Researcher: The target is ribosome-binding factor A from a Dadabacteria bacterium: MSHSYKRSARISDLLIKEISEMLVRGKIKDPRVSSASITAVRVTDDMGYAKVFFTSFDERSDTQEMLEGLKNATGYIKSTLSKRLRIKKIPNIEFEYDDLVEKGGRIDELIKDLSDEQA

The starting design is a 72-residue minibinder: SKKAFKLLLELKLLYIERKPKEFLEHLEKVAKVFSKKQIFKFGKFIFNAGSYYDKRLKKAFEKKVNEIFENQ

Co-folded model of the target and the binder:
Amino acid sequence: MSHSYKRSARISDLLIKEISEMLVRGKIKDPRVSSASITAVRVTDDMGYAKVFFTSFDERSDTQEMLEGLKNATGYIKSTLSKRLRIKKIPNIEFEYDDLVEKGGRIDELIKDLSDEQA
Amino acid sequence: SKKAFKLLLELKLLYIERKPKEFLEHLEKVAKVFSKKQIFKFGKFIFNAGSYYDKRLKKAFEKKVNEIFENQ
């Protein structure tokens, strides 16, 4: 059962999992990223580049400040990935804000609904 | 509330980590804070993200949500 998956898709799934764990479990101490959530990762076939899509679940968050926090944390993220994953080269990581309309409604609408219905 | 959002994000993380038992157990904590409607709306975000999709766990999620709120 070898090579039935694209290698880039398998690495994308690993990156989503590991980066999401770092963010949700508070491993990245920059307060600008405290509400960040990873929605998708796209890795090139040569493994040189990964685009990491993110959104925020805190309506008070400034998306540009969150992006800067993620960029500032990139070295830590790559170092942690290198220690946790058995791949020899971690892709070059870029973060991009994700406002998904087609896959379950707009993120801003979801956030608004969750905020309005909290006790 | 950041605490409430973290409960939802932890649910998504458990799905991504492929931990179905822990995912279903955590759902009980989520249900103490959020309504049935809110949880199903967030479910769309959980199961429609990325390349990973677990149809059996999605069905178990729906069943468990209904059971939790039926017993209230």
């Amino acid at each position: 059962m070898s090579h039935s998956y694209k290698r880039s898709a398998r690495i994308s799934d690993l990156l989503i999992k590991e980066i999401s764990e770092m963010l949700v479990r508070g491993k990245i101490k920059d307060p600008r990223v405290s509400s960040a959530s990873i929605t998708a990762v796209r890795v090139t076939d040569d493994m040189g580049y990964a685009k990491v899509f993110f959104t925020s679940f805190d309506e008070r968050s400034d998306t540009q400040e969150m992006l800067e926090g993620l960029k500032n944390a990139t070295g830590y993220i790559k170092s942690t990935l290198s220690k946790r994953l058995r791949i020899k080269k971690i892709p070059n990581i870029e973060f991009e804000y994700d406002d998904l309309v087609e896959k379950g409604g707009r993120i801003d609408e979801l956030i608004k609904d969750l905020s309005d219905e909290q006790a | 509330s950041k605490k409430a959002f973290k409960l939802l994000l932890e649910l998504k993380l458990l799905y991504i980590e492929r931990k179905p038992k822990e995912f279903l157990e955590h759902l009980e904590k989520v249900a103490k804070v959020f309504s049935k409607k809110q949880i199903f709306k967030f479910g769309k975000f959980i199961f429609n993200a990325g390349s990973y999709y677990d149809k059996r766990l999605k069905k178990a999620f729906e069943k468990k949500v209904n059971e939790i709120f039926e017993n209230q």

How does it sit on the target?

Modeller: It has no reliable placement, so no contacts can be assigned. All structures and effects here come from structure prediction, with no binding measured.

Researcher: The first substitution is F45I, in the binder's third helix, where Phe45 has no known partner. What is it likely to do to binding?

Modeller: Likely diminish it. Trading the aromatic ring for a smaller, branched side chain leaves the binder unplaced, so no contacts explain the decline.

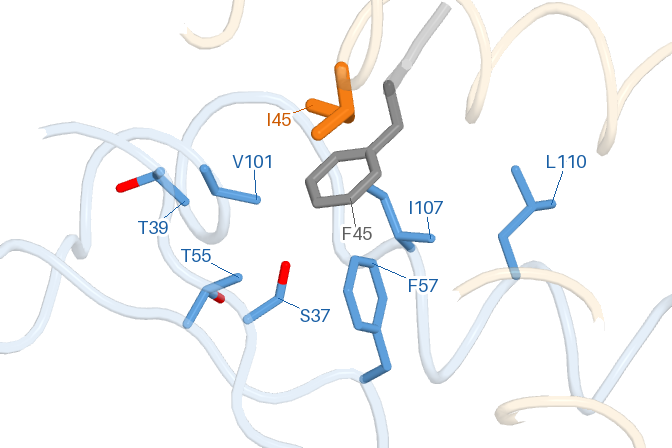
F45I near target Thr55, Phe57 and Val101, with the old side chain gray, the new one orange and target residues blue. Each close-up shows one of several predicted models, with close polar atoms joined by dashes; the description keeps to bonds found in a majority of the models.

Researcher: Back on the starting design, would binding be better or worse with L8Y in the first helix plus K41R and F45I in the third? None of these positions has a defined contact.

Modeller: Worse, apparently. The prediction again settles on no pose, and the three effects can't be separated.

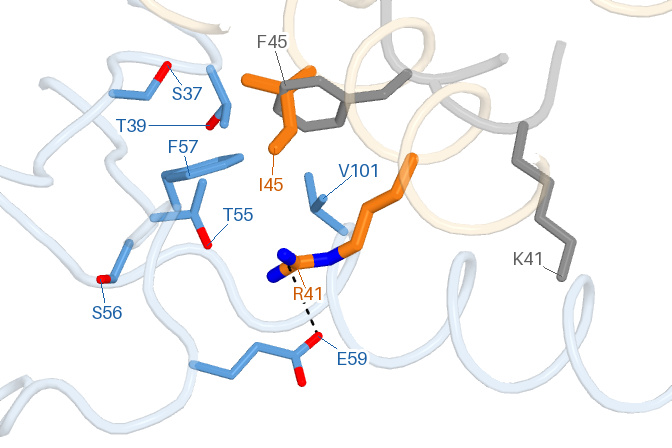
F45I and K41R with target Thr55, Phe57, Glu59 and Val101.

Researcher: Judge L13Y in the first helix with Q38F and F45R in the third, again without known partners. Does binding drop?

Modeller: Yes, it is predicted to drop. Two new aromatic rings and a positive charge bring no dependable interface.

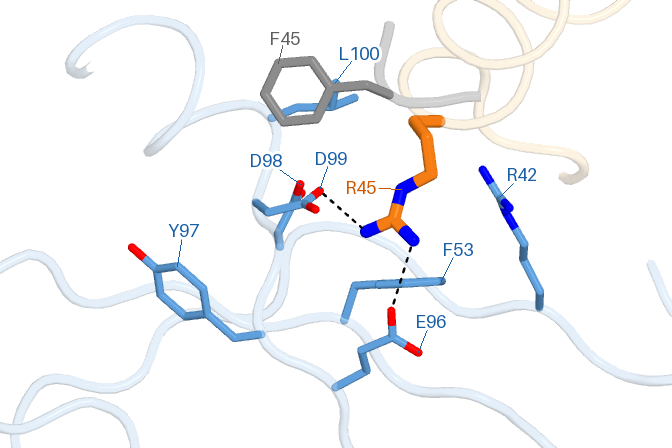
F45R in overlay with target Phe53, Glu96 and Asp98.

Researcher: K2P and L9R change the first helix, and N48A the third, all without established contacts. Should I worry about binding?

Modeller: Yes, it is predicted to worsen, and the placement stays uncertain. Proline can disturb a helix and arginine puts charge on a hydrophobic position, but neither can be singled out.

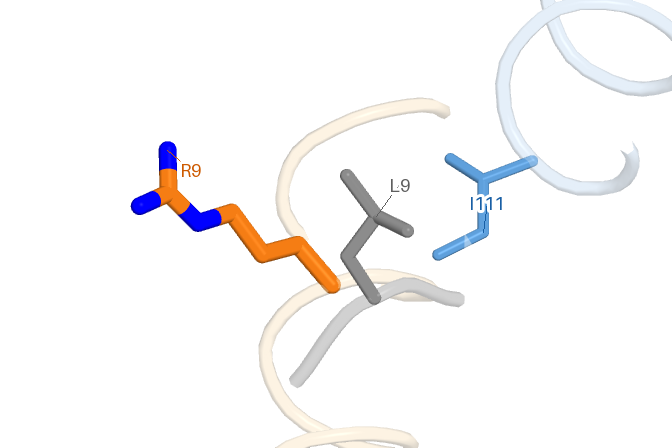
L9R in overlay with target Ile111.

Researcher: Now K12H in the first helix joins K41R and F45I, with no old contacts to go on. Does the binder attach better than before?

Modeller: Yes, far better in the prediction, and this becomes the baseline. The binder's His12 hydrogen-bonds to target Ser37, while both His12 and Ile45 rest against target Phe57. The binder's Arg41 hydrogen-bonds to that phenylalanine's backbone and forms a salt bridge with target Glu59. Two helices thus seem to enclose an aromatic ring, with polar bonds fixing their position. Histidine is new here, but it isn't tested alone, so the credit belongs to the combination.

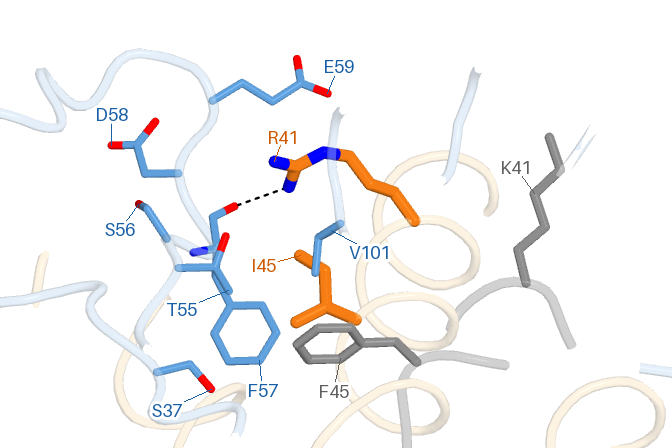
F45I and K41R with target Ser56, Phe57, Glu59 and Val101.

Researcher: The binder's Leu8 lies against target Phe57 in this baseline. What is L8Y alone likely to do?

Modeller: Likely diminish binding sharply. The pose becomes unreliable, suggesting that this arrangement doesn't readily adjust to the larger, polar-tipped ring.

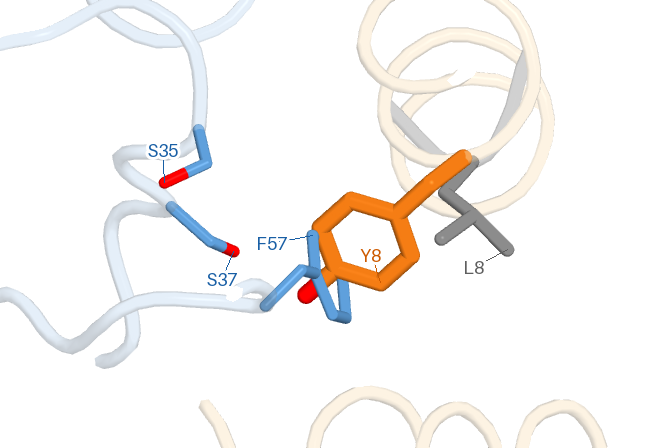
L8Y in overlay with target Ser35, Ser37 and Phe57.

Researcher: Arg56, in the binder's fourth helix, has no lasting target contact. Better or worse after R56K?

Modeller: Worse, according to the prediction. Lysine keeps the charge and also stays off the target. Yet the binder's Leu9 loses target Ser35, and its Leu13 and Glu17 both lose target Arg25. The effect is presumably indirect.

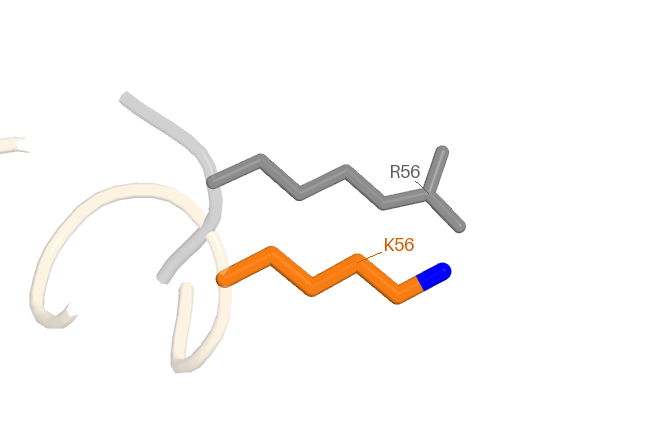
R56K, with no target residue near enough to draw.

Researcher: Judge H12F, R41K and K58Y together. The binder's His12 holds target Ser37 and Phe57, Arg41 holds target Phe57 and Glu59, and Lys58, in the fourth helix, has no steady partner. Does binding drop?

Modeller: Yes, predicted binding drops steeply, with no trustworthy pose left. Phenylalanine can't make histidine's hydrogen bond, and lysine is less able than arginine to bridge two partners. Either could contribute, as could K58Y.

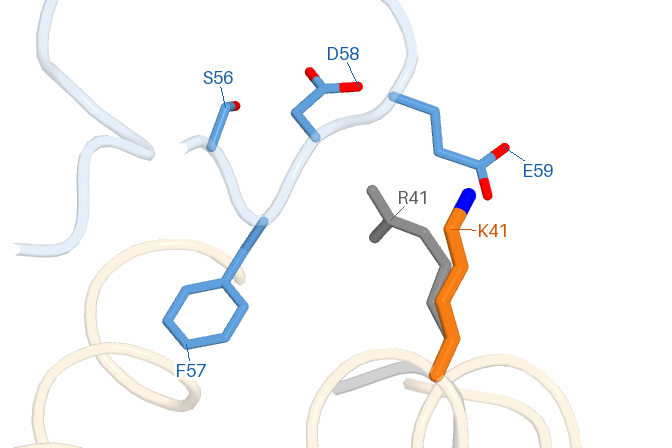
R41K in overlay with target Ser56, Phe57, Asp58 and Glu59.

Researcher: Y53L replaces a binder loop residue with no persistent target contact. Might it wreck binding?

Modeller: No, it is expected to enhance binding, and it is carried forward. Leu53 only grazes target Arg106, but the binder's Asn48 gains a hydrogen bond to the backbone of target Val101, and its Gly50 backbone gains one to target Arg106. Perhaps the loop settles differently.

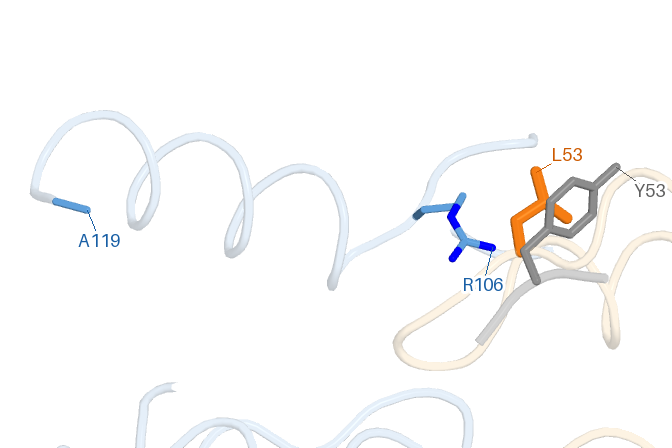
Y53L with target Arg106 and Ala119.

Researcher: Next come L8Q, F47A and A49S. The binder's Leu8 touches target Phe57, its Phe47 backbone hydrogen-bonds to target Arg106, and Ala49, in the loop, meets target Thr39. Does it attach better?

Modeller: No, it is expected to attach far less well, without a dependable pose. Two positions turn polar and a large ring disappears, so lost hydrophobic packing is plausible, though no single cause is isolated.

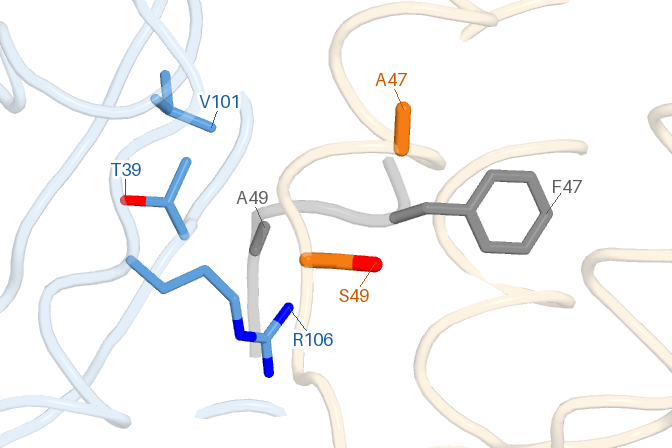
A49S and F47A in overlay with target Thr39, Val101 and Arg106.

Researcher: With Leu53 in the baseline, the binder's Leu8 still contacts target Phe57. What is L8Y likely to do now?

Modeller: Likely weaken binding greatly. The placement is again uncertain, so Y53L evidently isn't enough to accommodate it.

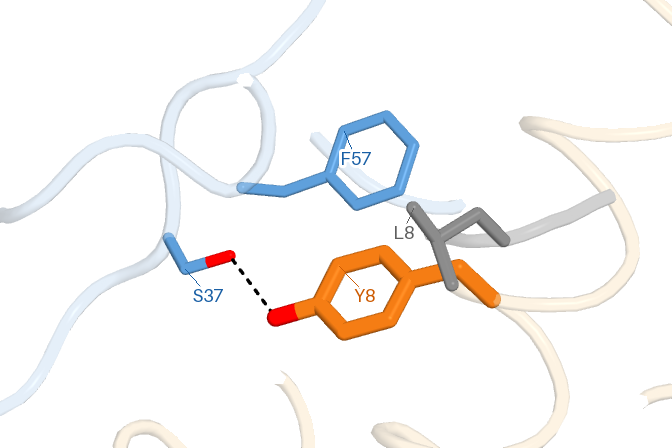
L8Y with target Ser37 and Phe57.

Researcher: The binder's Ala49 sits against target Thr39. Would the design bind more tightly or more loosely after A49T?

Modeller: More tightly, as modelled, giving a new baseline. Thr49 keeps that contact, perhaps filling the space beside the target strand more fully, and binder Ile16 now reaches target Ile16. The gain comes despite losses: the binder's His12 gives up its hydrogen bond to target Ser37, and Arg41 its bond to the target Phe57 backbone and a salt bridge with target Glu102.

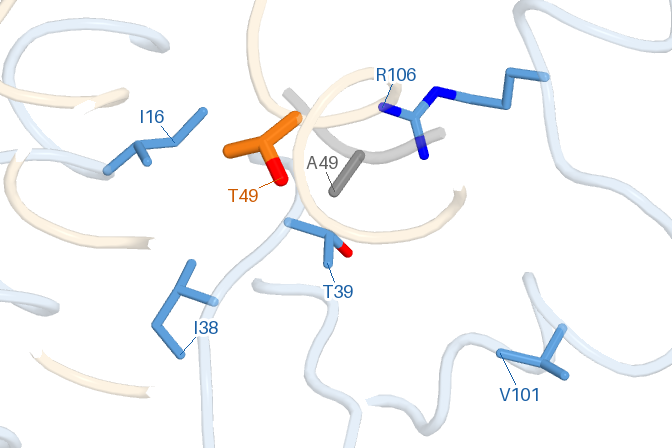
A49T with target Ile38, Thr39 and Val101.

Researcher: Judge L9Y, E10F and I46V. The binder's Leu9 touches target Val24, Ser35, Ser37 and Phe57, Glu10 pairs with target Arg25, and Ile46, in the third helix, contacts target Phe57. Does binding drop?

Modeller: Yes, heavily in the prediction, and the pose is no longer clear. This step enlarges a well-surrounded leucine, removes a salt bridge and trims a hydrophobic contact, any of which might matter.

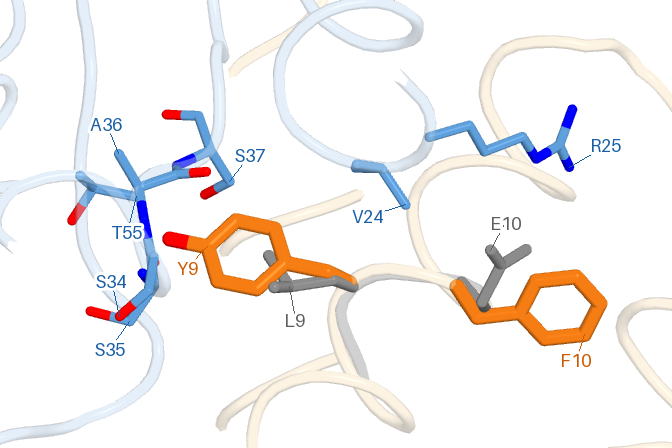
L9Y and E10F in overlay with target Val24, Arg25, Ser35 and Ser37.

Researcher: F5A, L14I and I16V all fall in the binder's first helix. Phe5 lies on target Phe57 and Asp58, Leu14 brushes target Arg25, and Ile16 meets target Ile16 and Lys17. Should I worry?

Modeller: Yes, binding is predicted to worsen greatly, leaving no firm placement. Shrinking two contacting side chains probably costs packing, although their shares can't be separated from that of L14I.

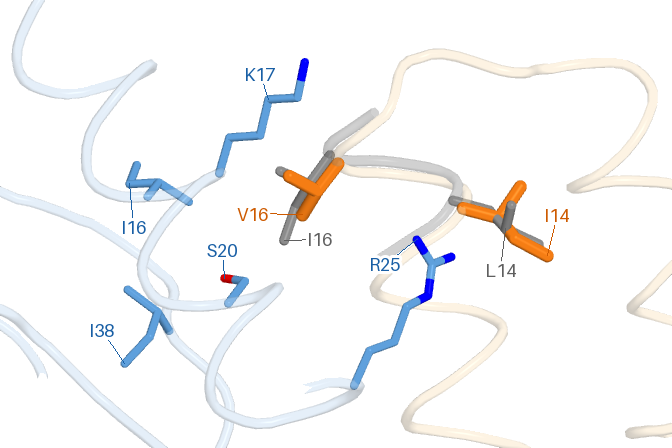
I16V and L14I in overlay with target Ile16, Lys17, Ser20 and Arg25.

Researcher: Consider L8Y with Y52F and L53Y. The binder's Leu8 rests on target Phe57, while neither loop residue currently has a steady contact. Does it attach better?

Modeller: Yes, it is predicted to attach better, and all three are kept. Tyr8 packs against target Phe57 and Ser37 and hydrogen-bonds to the serine. The binder's Phe5 gains target Ser34 and Ser35, and Leu9 exchanges target Ser35 for Leu23. Its Glu10 loses target Arg25, and His12 leaves target Phe57.

The loop residues still make no lasting contact, and position 53 is back to tyrosine. Since L8Y alone fares badly on earlier baselines, its fit probably depends on context, perhaps Thr49 or the accompanying loop changes.

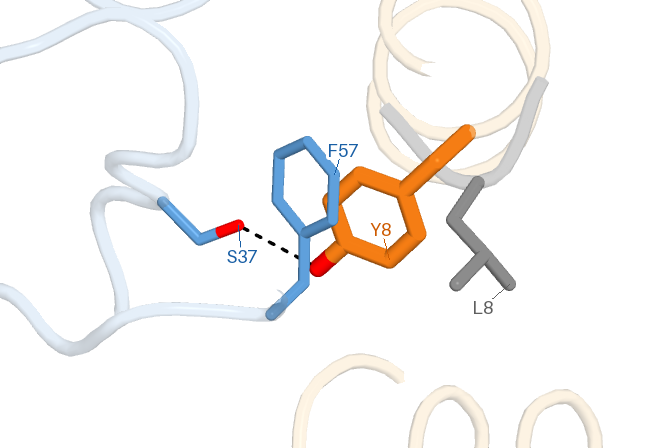
L8Y with target Ser37 and Phe57.

Researcher: The binder's Glu10 now just skims target Val24. What is E10D likely to do?

Modeller: Likely diminish binding greatly. Asp10 skims the same valine, but the binder's Leu9 loses target Leu23 and His12 loses target Ser37. Aspartate suits helices less well than glutamate, which might unsettle these neighbours. Its own contact doesn't explain so large a change.

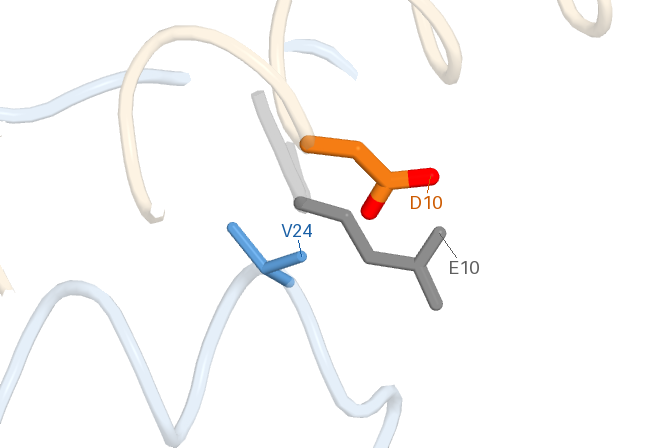
E10D with target Val24.

Researcher: Which design is best overall?

Modeller: The one carrying L8Y, K12H, K41R, F45I, A49T and Y52F, with a confidently modelled interface and far better predicted binding than the start: SKKAFKLYLELHLLYIERKPKEFLEHLEKVAKVFSKKQIFRFGKIIFNTGSFYDKRLKKAFEKKVNEIFENQ

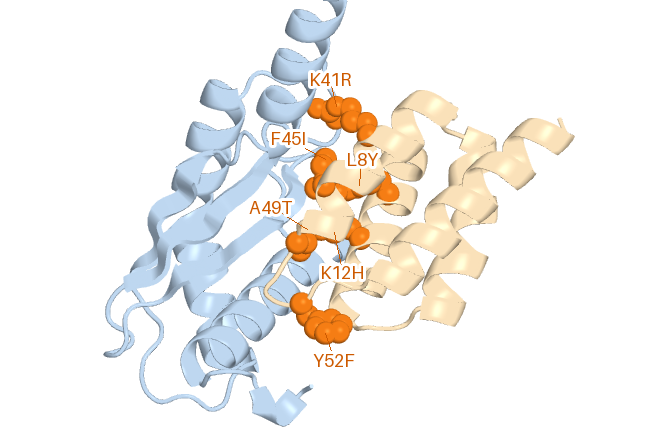
The whole final complex, with the target pale blue, the binder pale orange and side chains differing from the start as orange spheres.

Researcher: What does this target want from a binder?

Modeller: The predictions favor surrounding target Phe57 with aromatic and aliphatic side chains, here the binder's Phe5, Tyr8, Leu9, Phe42 and Ile45. The binder's Leu9, Leu13 and Ile16 extend that packing across a target helix from Ile16 to Val24.

Polar anchors border this patch. The binder's Tyr8 bonds to target Ser37, with His12 alongside, and Arg41 engages target Glu59 and the backbone of Ser56 and Phe57. In the binder's loop, Thr49 and the Gly50 backbone meet target Thr39, while Ser51 bonds to target Asp13.

The predictions argue against shrinking the hydrophobic contacts or replacing His12 and Arg41, though that evidence comes from combined substitutions. Avoid assuming that conservative changes such as E10D and R56K are harmless, or that tyrosine at position 8 will suit a different background.